User: The target is a C-type lectin domain-containing protein from butterflies, possibly just one domain of it.

Target: MSSFRIQVAFLLLFGTLLEAGLPKGFILNKATKNAYKLMYQSATWPVARDTCNELGAHLAVPRSQDEFFFIQKLVRGMHYPSINGTDNKLVVWLGINNLEDYKIWRNIYGEDIKKTGFSTWTGDNGKGFSNAPEEPHCGAIDAANPGLRDYWCHRRQPYICQIDLIRNNQ

Starting minibinder: DYVDETIKSFPDPNPEMKKLMKAFIKKRREKRAKGEKISKTSDEMMEELQEVLKELEEEEKKQ

This is the structural model for those sequences.
């Protein structure tokens, strides 16, 4: 038996154990080993960030096209009658904003999203290069757009918390 | 057409989203039959989806 086969068996078993230990309501993406929880009580972007952090998670960050579409499937699968605290139920917070520098959209890891595997905006979104406080400076996903949208950070929206099961395991 | 292709590929994960998409498609077909403008961009689609959702919620409150 080669060490490769032993390593593959160990990784499969380890992934199963991690799935069984997920907090309530987290949904595993086995391809990325990220887990996601839909948060139905709407919050402003900073409150959503802090709430995810209190759960031992963070706001969701798509870092590839495939991950973006996985998250969008979760958004499309939300039970919309359960969403509260907003008039715009189909816009969901992500862990992205440009509040530190309006020219640079960064995720909650501190990365410029242009330097990651996914930074696609749709329509006129992501163009908030002015200092005007009324411009949208927080990043979001909706059910229909094939890319990111911007939204006003003070609006209350549903959001998605993410746990990175592989990131920093080594 | 972007909106038509998006409709074909839209995931179908729960009854409430099915109802929203059925109402959106019905409204789109009615507009097309009347020669009225239909949504063509993703932002226009999203605006109409939000409107349809609000209409469905108002109808449910009348029960």
């Amino acid at each position: 038996m080669s060490s490769f086969r032993i390593q593959v068996a160990f990784l499969l078993l380890f992934g199963t154990l991690l799935e069984a230990g997920l907090p309530k309501g987290f949904i595993l993406n086995k391809a990325t080993k990220n887990a996601y929880k839909l948060m139905y009580q709407s919050a402003t972007w900073p409150v959503a960030r802090d709430t995810c952090n209190e759960l031992g998670a963070h706001l969701a960050v798509p870092r590839s096209q495939d991950e973006f579409f996985f998250i969008q499937k979760l958004v499309r699968g939300m039970h919309y009658p359960s969403i509260n605290g907003t008039d715009n139920k189909l816009v969901v917070w992500l862990g992205i904003n440009n509040l530190e520098d309006y020219k640079i959209w960064r995720n909650i890891y501190g990365e410029d999203i242009k330097k990651t595997g996914f930074s696609t905006w749709t329509g006129d979104n992501g163009k908030g290069f002015s200092n005007a406080p009324e411009e949208p400076h927080c990043g979001a996903i909706d059910a229909a757009n094939p890319g990111l949208r911007d939204y006003w950070c003070h609006r209350r929206q549903p959001y998605i918390c993410q746990i990175d099961l592989i990131r920093n395991n080594q | 057409d972007y909106v038509d292709e998006t409709i074909k590929s839209f995931p179908d994960p729960n009854p409430e989203m099915k109802k929203l998409m059925k109402a959106f498609i019905k409204k789109r077909r009615e507009k097309r039959a009347k020669g009225e403008k239909i949504s063509k961009t993703s932002d226009e689609m999203m605006e109409e989806l939000q409107e349809v959702l609000k209409e469905l919620e108002e109808e449910e409150k009348k029960q």

How does the binder sit?

Expert: Structures and outcomes here are all computed, with each edit's effect inferred from a predicted interface rather than measured. The binder has 63 residues, so higher numbers always mean the target.

Binder F10 and P11, in a loop, join M17 of helix 2 against target R76, while E16 meets Y80 and L20 meets L90. Along helix 3, S42 hydrogen-bonds to N145, M45 touches A144, M46 and L53 lie against L90, Q50 bonds to N88, and E57 forms a salt bridge with K89. Each round is compared with the parent, the best design so far.

User: Binder N14 grazes target R76 and G77, and K19 has no lasting contact. How does N14L+K19V affect the predicted thermodynamic favourability of binding?

Expert: It goes down sharply, and no reliable pose emerges. Both edits make polar positions greasy, which may suit their surroundings poorly. The starting design remains the parent.

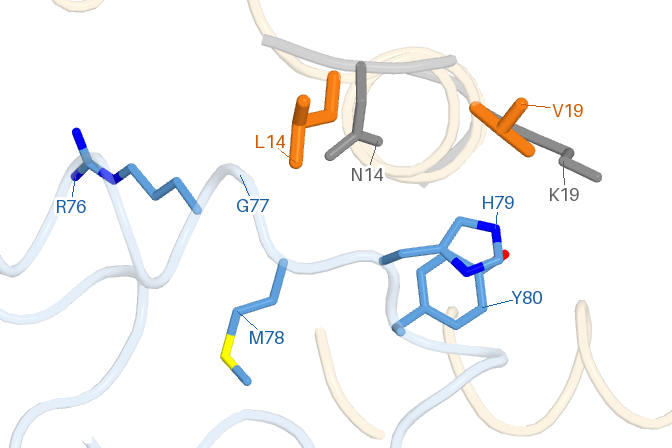
N14L+K19V overlaid on the parent's pose near R76 through Y80, with old side chains gray, new ones orange and target residues blue. Only one of the repeated predictions is pictured each time, with dashes for its possible hydrogen bonds; some don't hold up in repeat predictions, and the text doesn't count them.

User: M46 rests against target L90 and D142. What does N14W+M46R do to predicted affinity?

Expert: It reduces it greatly, leaving the binder's placement uncertain. Arginine may fit badly beside nonpolar L90 despite the nearby acid, or tryptophan may crowd the loop.

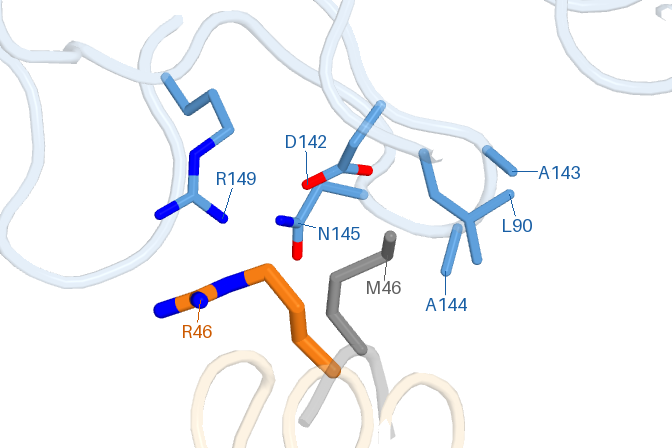
M46R overlaid on the parent's pose, near target L90 and D142.

User: M17 leans on target R76. Does the N14D+M17N variant lose modelled affinity?

Expert: Yes, much is lost, along with any dependable pose. Short, polar asparagine may be unable to replace methionine's packing, though the aspartate could also contribute.

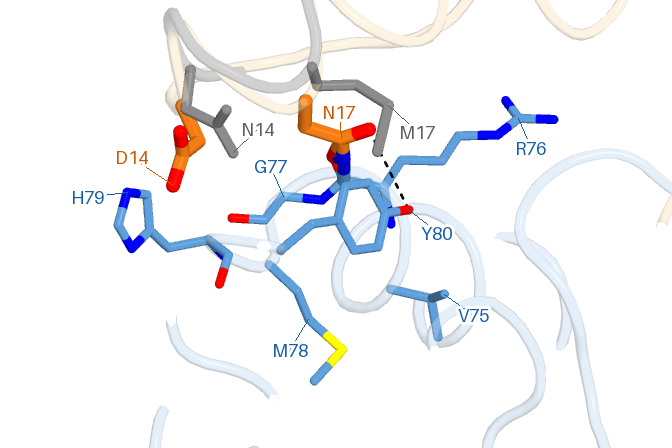
N14D+M17N beside target V75 through Y80.

User: Loop residue D12 has no steady partner. Would you expect D12S+N14E to loosen the binder's hold?

Expert: No, the predicted hold tightens, and this becomes the parent. S12 sits against target R76 and hydrogen-bonds to its backbone, while E14 lies along G77, M78 and H79. Hydrogen bonds also appear from the S9 backbone to R76 and from Q50 to the D87 backbone. Serine's small hydroxyl and glutamate's longer reach plausibly seat the loop together.

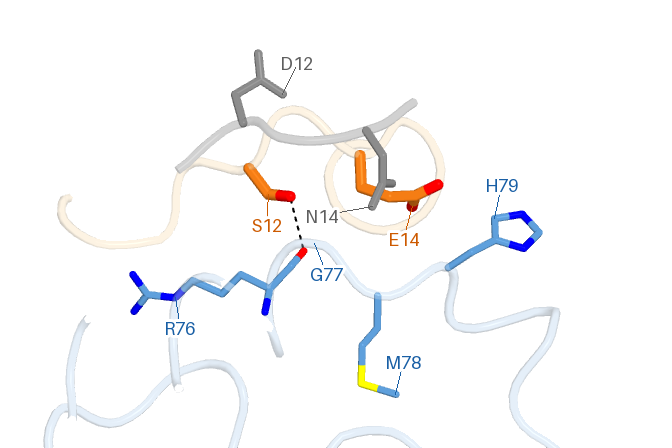
D12S+N14E beside target R76 through H79.

User: M17 now only brushes the target around R76, while S42 hydrogen-bonds to T122, N145 and R149. Say whether M17N+S42A raises predicted binding.

Expert: It doesn't; it lowers it steeply, with no convincing pose. Alanine lacks the hydroxyl that suits that polar cluster, although M17N may share the blame.

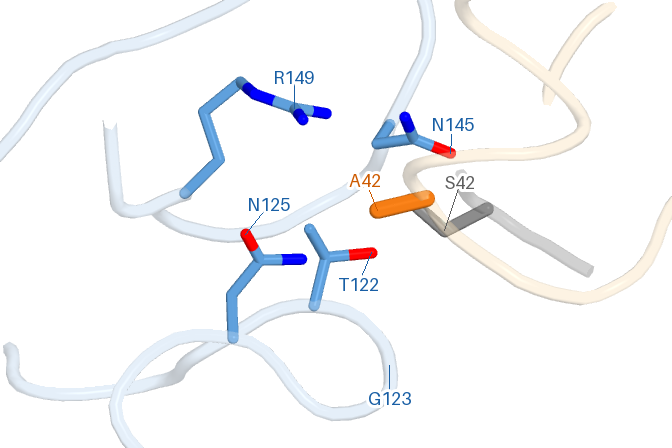
S42A near target T122, N145 and R149.

User: E14 lines target G77 through H79, and E57 pairs with K89. How does the computed favourability of binding respond to E14M+E57G?

Expert: It falls a long way, and the pose is unresolved. Glycine cannot form the salt bridge and may weaken helix 3, while methionine keeps glutamate's reach without its charge.

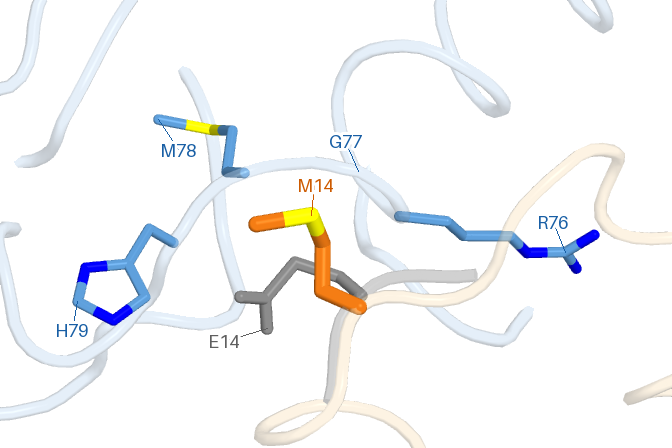
E14M overlaid on the parent's pose, by target G77 through H79.

User: Y2, in helix 1, hydrogen-bonds to target T122 and N145 and touches P146. What does Y2E+S42A do to expected affinity?

Expert: It cuts it heavily, and the binder has no clear placement. Both hydroxyls serving T122 and N145 disappear, which probably frees that end of the interface.

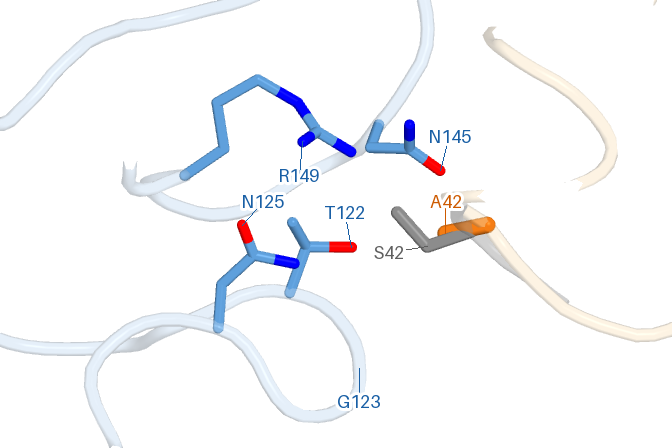
S42A overlaid on the parent's pose, near target T122 and N145.

User: Does Y2E+M46S, changing that tyrosine and the methionine against target L90 and D142, lose predicted affinity?

Expert: Yes, a great deal, and no trustworthy pose remains. Swapping an aromatic ring and a long nonpolar chain for smaller polar groups likely strips packing from two places.

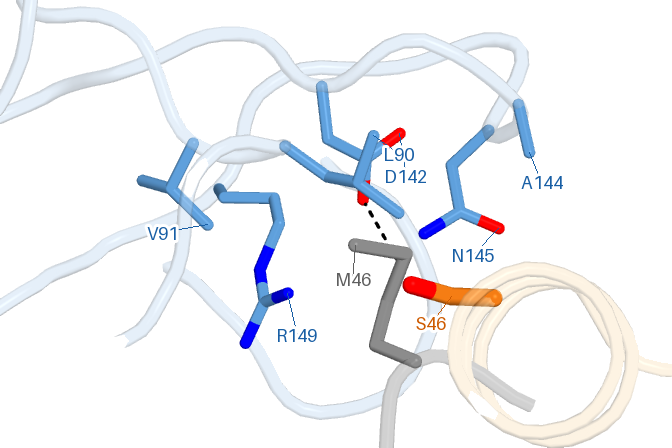
M46S near target L90, V91 and D142.

User: The backbone of S9, in helix 1, bonds to target R76, which P11 now only skims. Would you expect S9N+P11K to loosen the hold?

Expert: No, it is predicted to tighten, and both edits carry forward. N9 and K11 make only glancing contact with R76, and F10 loses its packing against A143 and A144, so the contacts don't explain the gain.

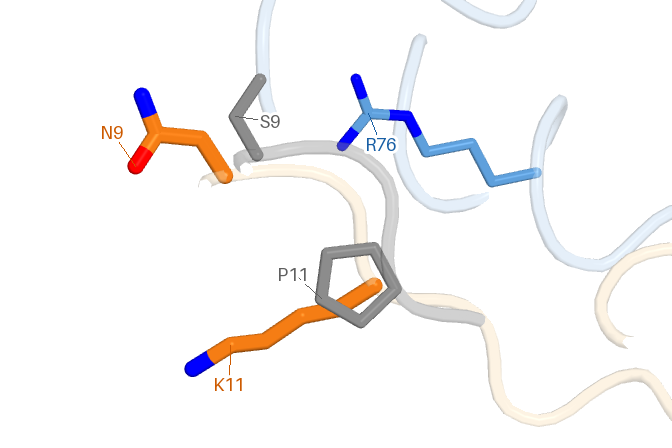
S9N+P11K beside target R76.

User: F10 rests on target R76, while E16 lies against Y80 and P81, its backbone bonding to Y80. Say whether F10V+E16K raises modelled binding.

Expert: It doesn't; binding drops sharply, with no settled pose. Valine may be too small to cover the arginine as a ring can, and the charge reversal at 16 may add to the cost.

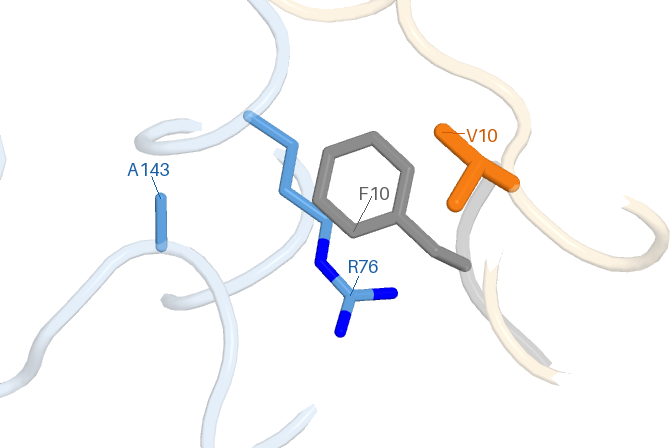
F10V overlaid on the parent's pose, near target R76 and A143.

User: K11 grazes target R76, and E14 still lines G77 through H79. How is the predicted favourability of binding affected by K11P+E14P?

Expert: It goes far down, and the placement becomes unreliable. Earlier parents tolerate proline at 11, so suspicion falls on P14, which restricts the backbone and lacks glutamate's reach.

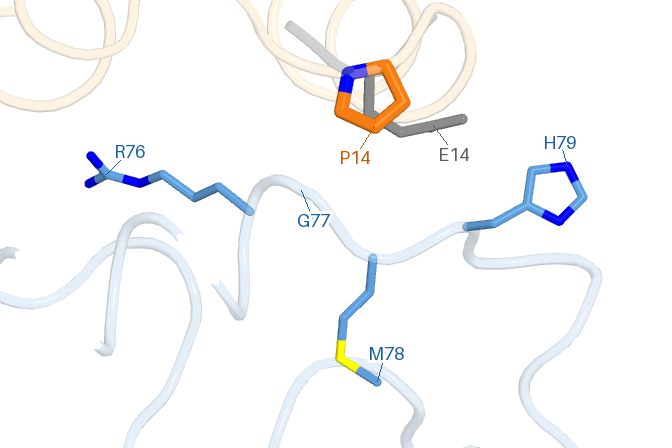
E14P beside target R76 through H79.

User: At those same positions, what does K11E+E14L do to computed affinity?

Expert: It reduces it severely, leaving no credible pose. Leucine may lack the polar tip this stretch of target seems to prefer, but the charge also reverses at 11.

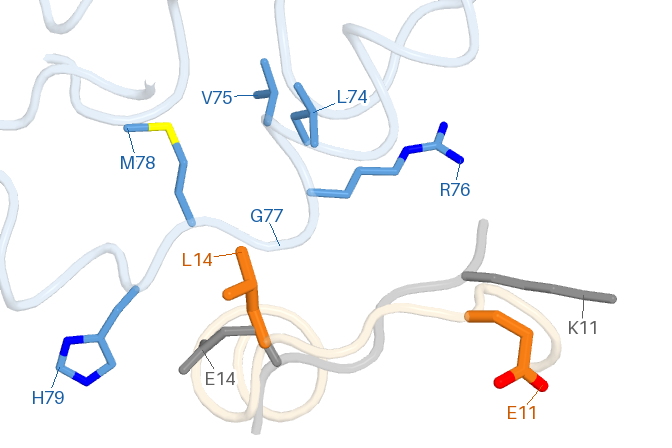
K11E+E14L overlaid on the parent's pose, by target L74 through H79.

User: L53 sits against target Y80 and L90, and E57 pairs with K89. Does L53D+E57P lose predicted affinity?

Expert: Yes, the loss is large, and the pose is undetermined. Aspartate brings charge to a hydrophobic patch, while proline removes the salt bridge and probably distorts helix 3.

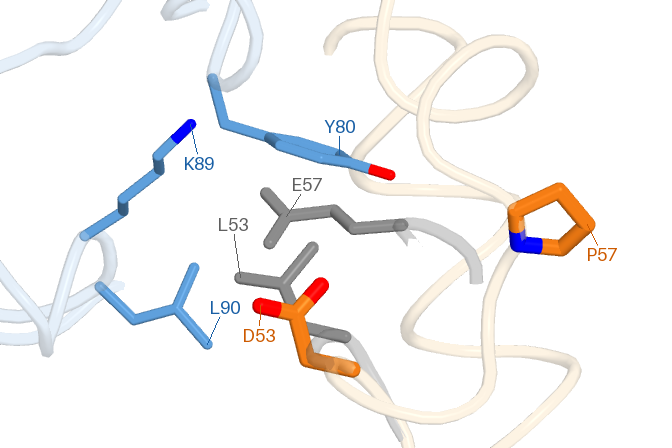
L53D+E57P overlaid on the parent's pose, near target Y80, K89 and L90.

User: Would you expect L53V+E57W, replacing the same pair, to loosen the hold?

Expert: Yes, the modelled hold loosens greatly, without a clear pose. Valine is nonpolar but may fall short of the patch, and tryptophan offers K89 no negative charge.

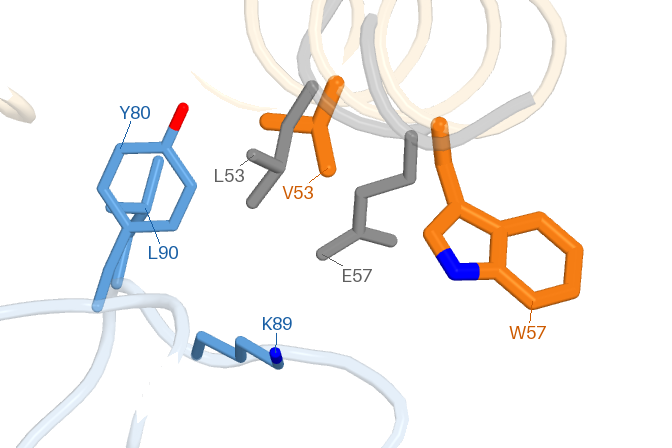
L53V+E57W overlaid on the parent's pose, by target Y80, K89 and L90.

User: E16 contacts target Y80 and P81, and L56 of helix 3 just reaches Y80. Say whether E16K+L56Y raises predicted binding.

Expert: It doesn't; it lowers it substantially. Y56 does settle against Y80, but K16 has no stable contact and the binder shifts. S12 loses its packing against R76, as does E14 against G77 and M78. The new aromatic contact apparently cannot make up for an unseated loop.

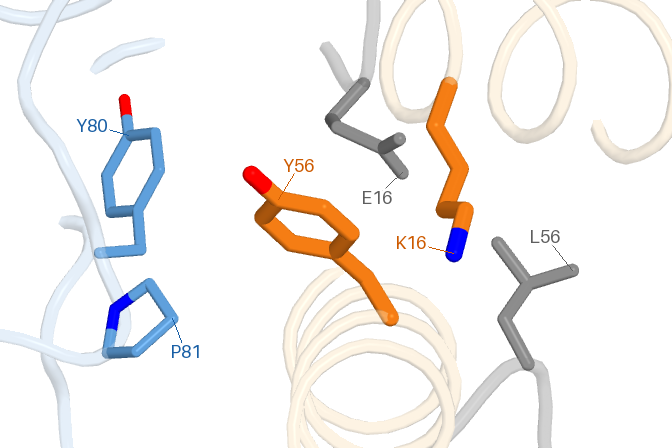
E16K+L56Y near target Y80 and P81, with the parent overlaid on the new pose.

User: T6, in helix 1, touches target A144, while E51, in helix 3, has no regular partner. How does T6I+E51K affect the computed favourability of binding?

Expert: It goes up, making this the parent. I6 covers both A144 and N145, and K51 still has no partner. A larger nonpolar side chain plausibly fills the space beside the small alanine, though a charge effect from E51K cannot be excluded.

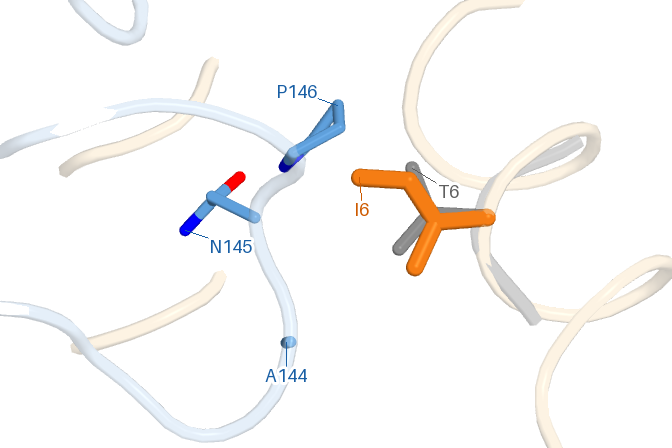
T6I beside target A144, N145 and P146.

User: With I6 on target A144 and N145, and E14 along G77 through H79, what does I6V+E14T do to predicted affinity?

Expert: It reduces it sharply. V6 only skims A144, T14 scarcely reaches R76 and G77, the pose moves, and S12 loses its bond to the R76 backbone. Both replacements look too short.

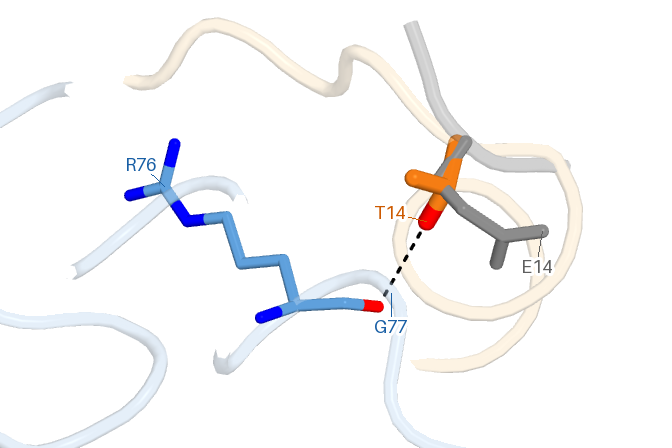
E14T near target R76 and G77, with the parent overlaid on the new pose.

User: K11 brushes target R76, and S42 bonds to T122, N145 and R149. Does K11A+S42A lose expected affinity?

Expert: Yes, by a wide margin, with no reliable placement. Every pairing containing S42A fares badly, which points to the hydroxyl without isolating it.

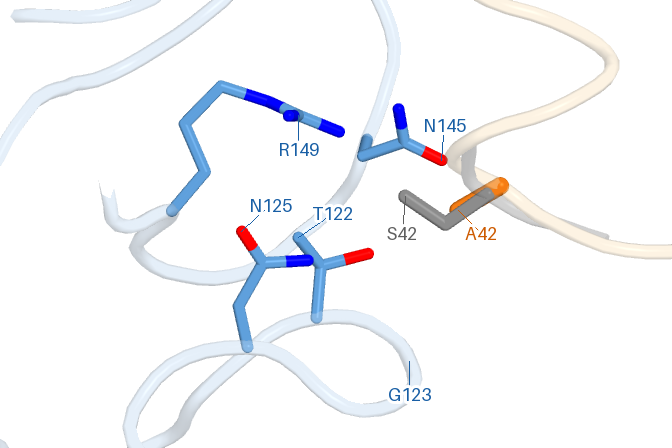
S42A overlaid on the parent's pose, by target T122, N145 and R149.

User: S12 bonds to the backbone of target R76, and Q50 bonds to that of D87 while touching N88. Would you expect S12K+Q50H to loosen the hold?

Expert: Yes, the predicted hold is much looser. H50 keeps glutamine's contacts, but K12 merely grazes G77. Although M17 gains A143, I6 loses its packing against A144 and N145, and E14 loses M78. Losing serine's close fit seems the likelier cause.

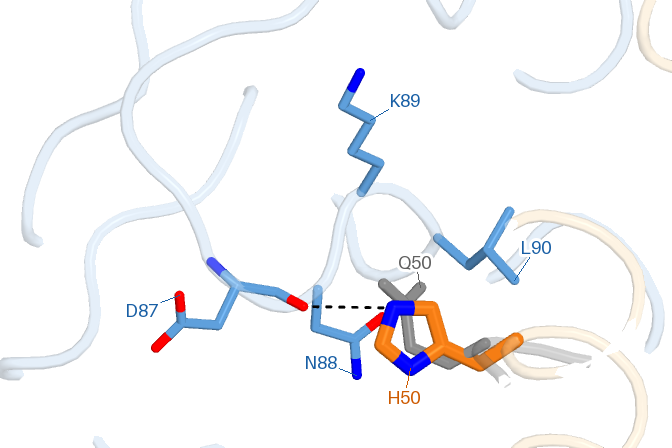
Q50H beside target D87 through L90.

User: Which design comes out best overall?

Expert: The one carrying T6I+S9N+P11K+D12S+N14E+E51K. It is predicted to bind far better than the start, with a confidently modelled interface.

Final sequence: DYVDEIIKNFKSPEPEMKKLMKAFIKKRREKRAKGEKISKTSDEMMEELQKVLKELEEEEKKQ

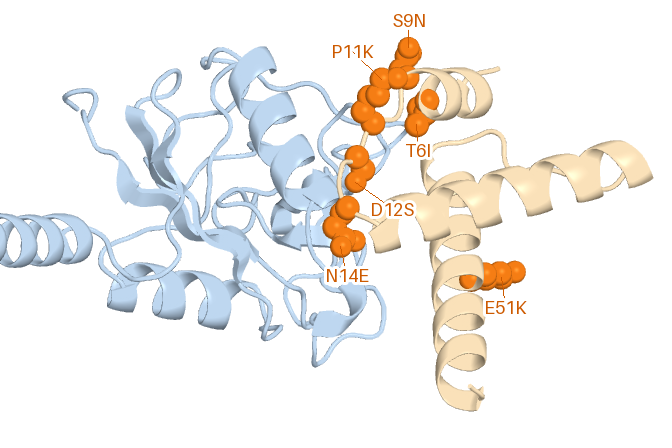
The final complex, with the target pale blue, the binder pale orange and side chains that differ from the start as orange spheres.

User: What does this target want from a binder?

Expert: The predictions favour a loop fitted closely to target R76 through H79, with an aromatic ring at binder position 10, a small hydrogen-bond donor at 12 and glutamate at 14, followed by E16 against P81. Around target T122, N145 and R149 they favour hydroxyls at 2 and 42, alongside D43, which bonds to N125 and forms a salt bridge with R149. Nonpolar I6 and M45 cover A144, while L20 and M46 cover L90. A donor at 50 serves the D87 backbone, and an acid at 57 pairs with K89.

They disfavour shrinking the packing residues, putting charge at 46 or 53 or lysine at 12 or 16, removing those hydroxyls or acids, and placing glycine or proline at 57. Because the edits all come in pairs, each single-position preference remains an inference.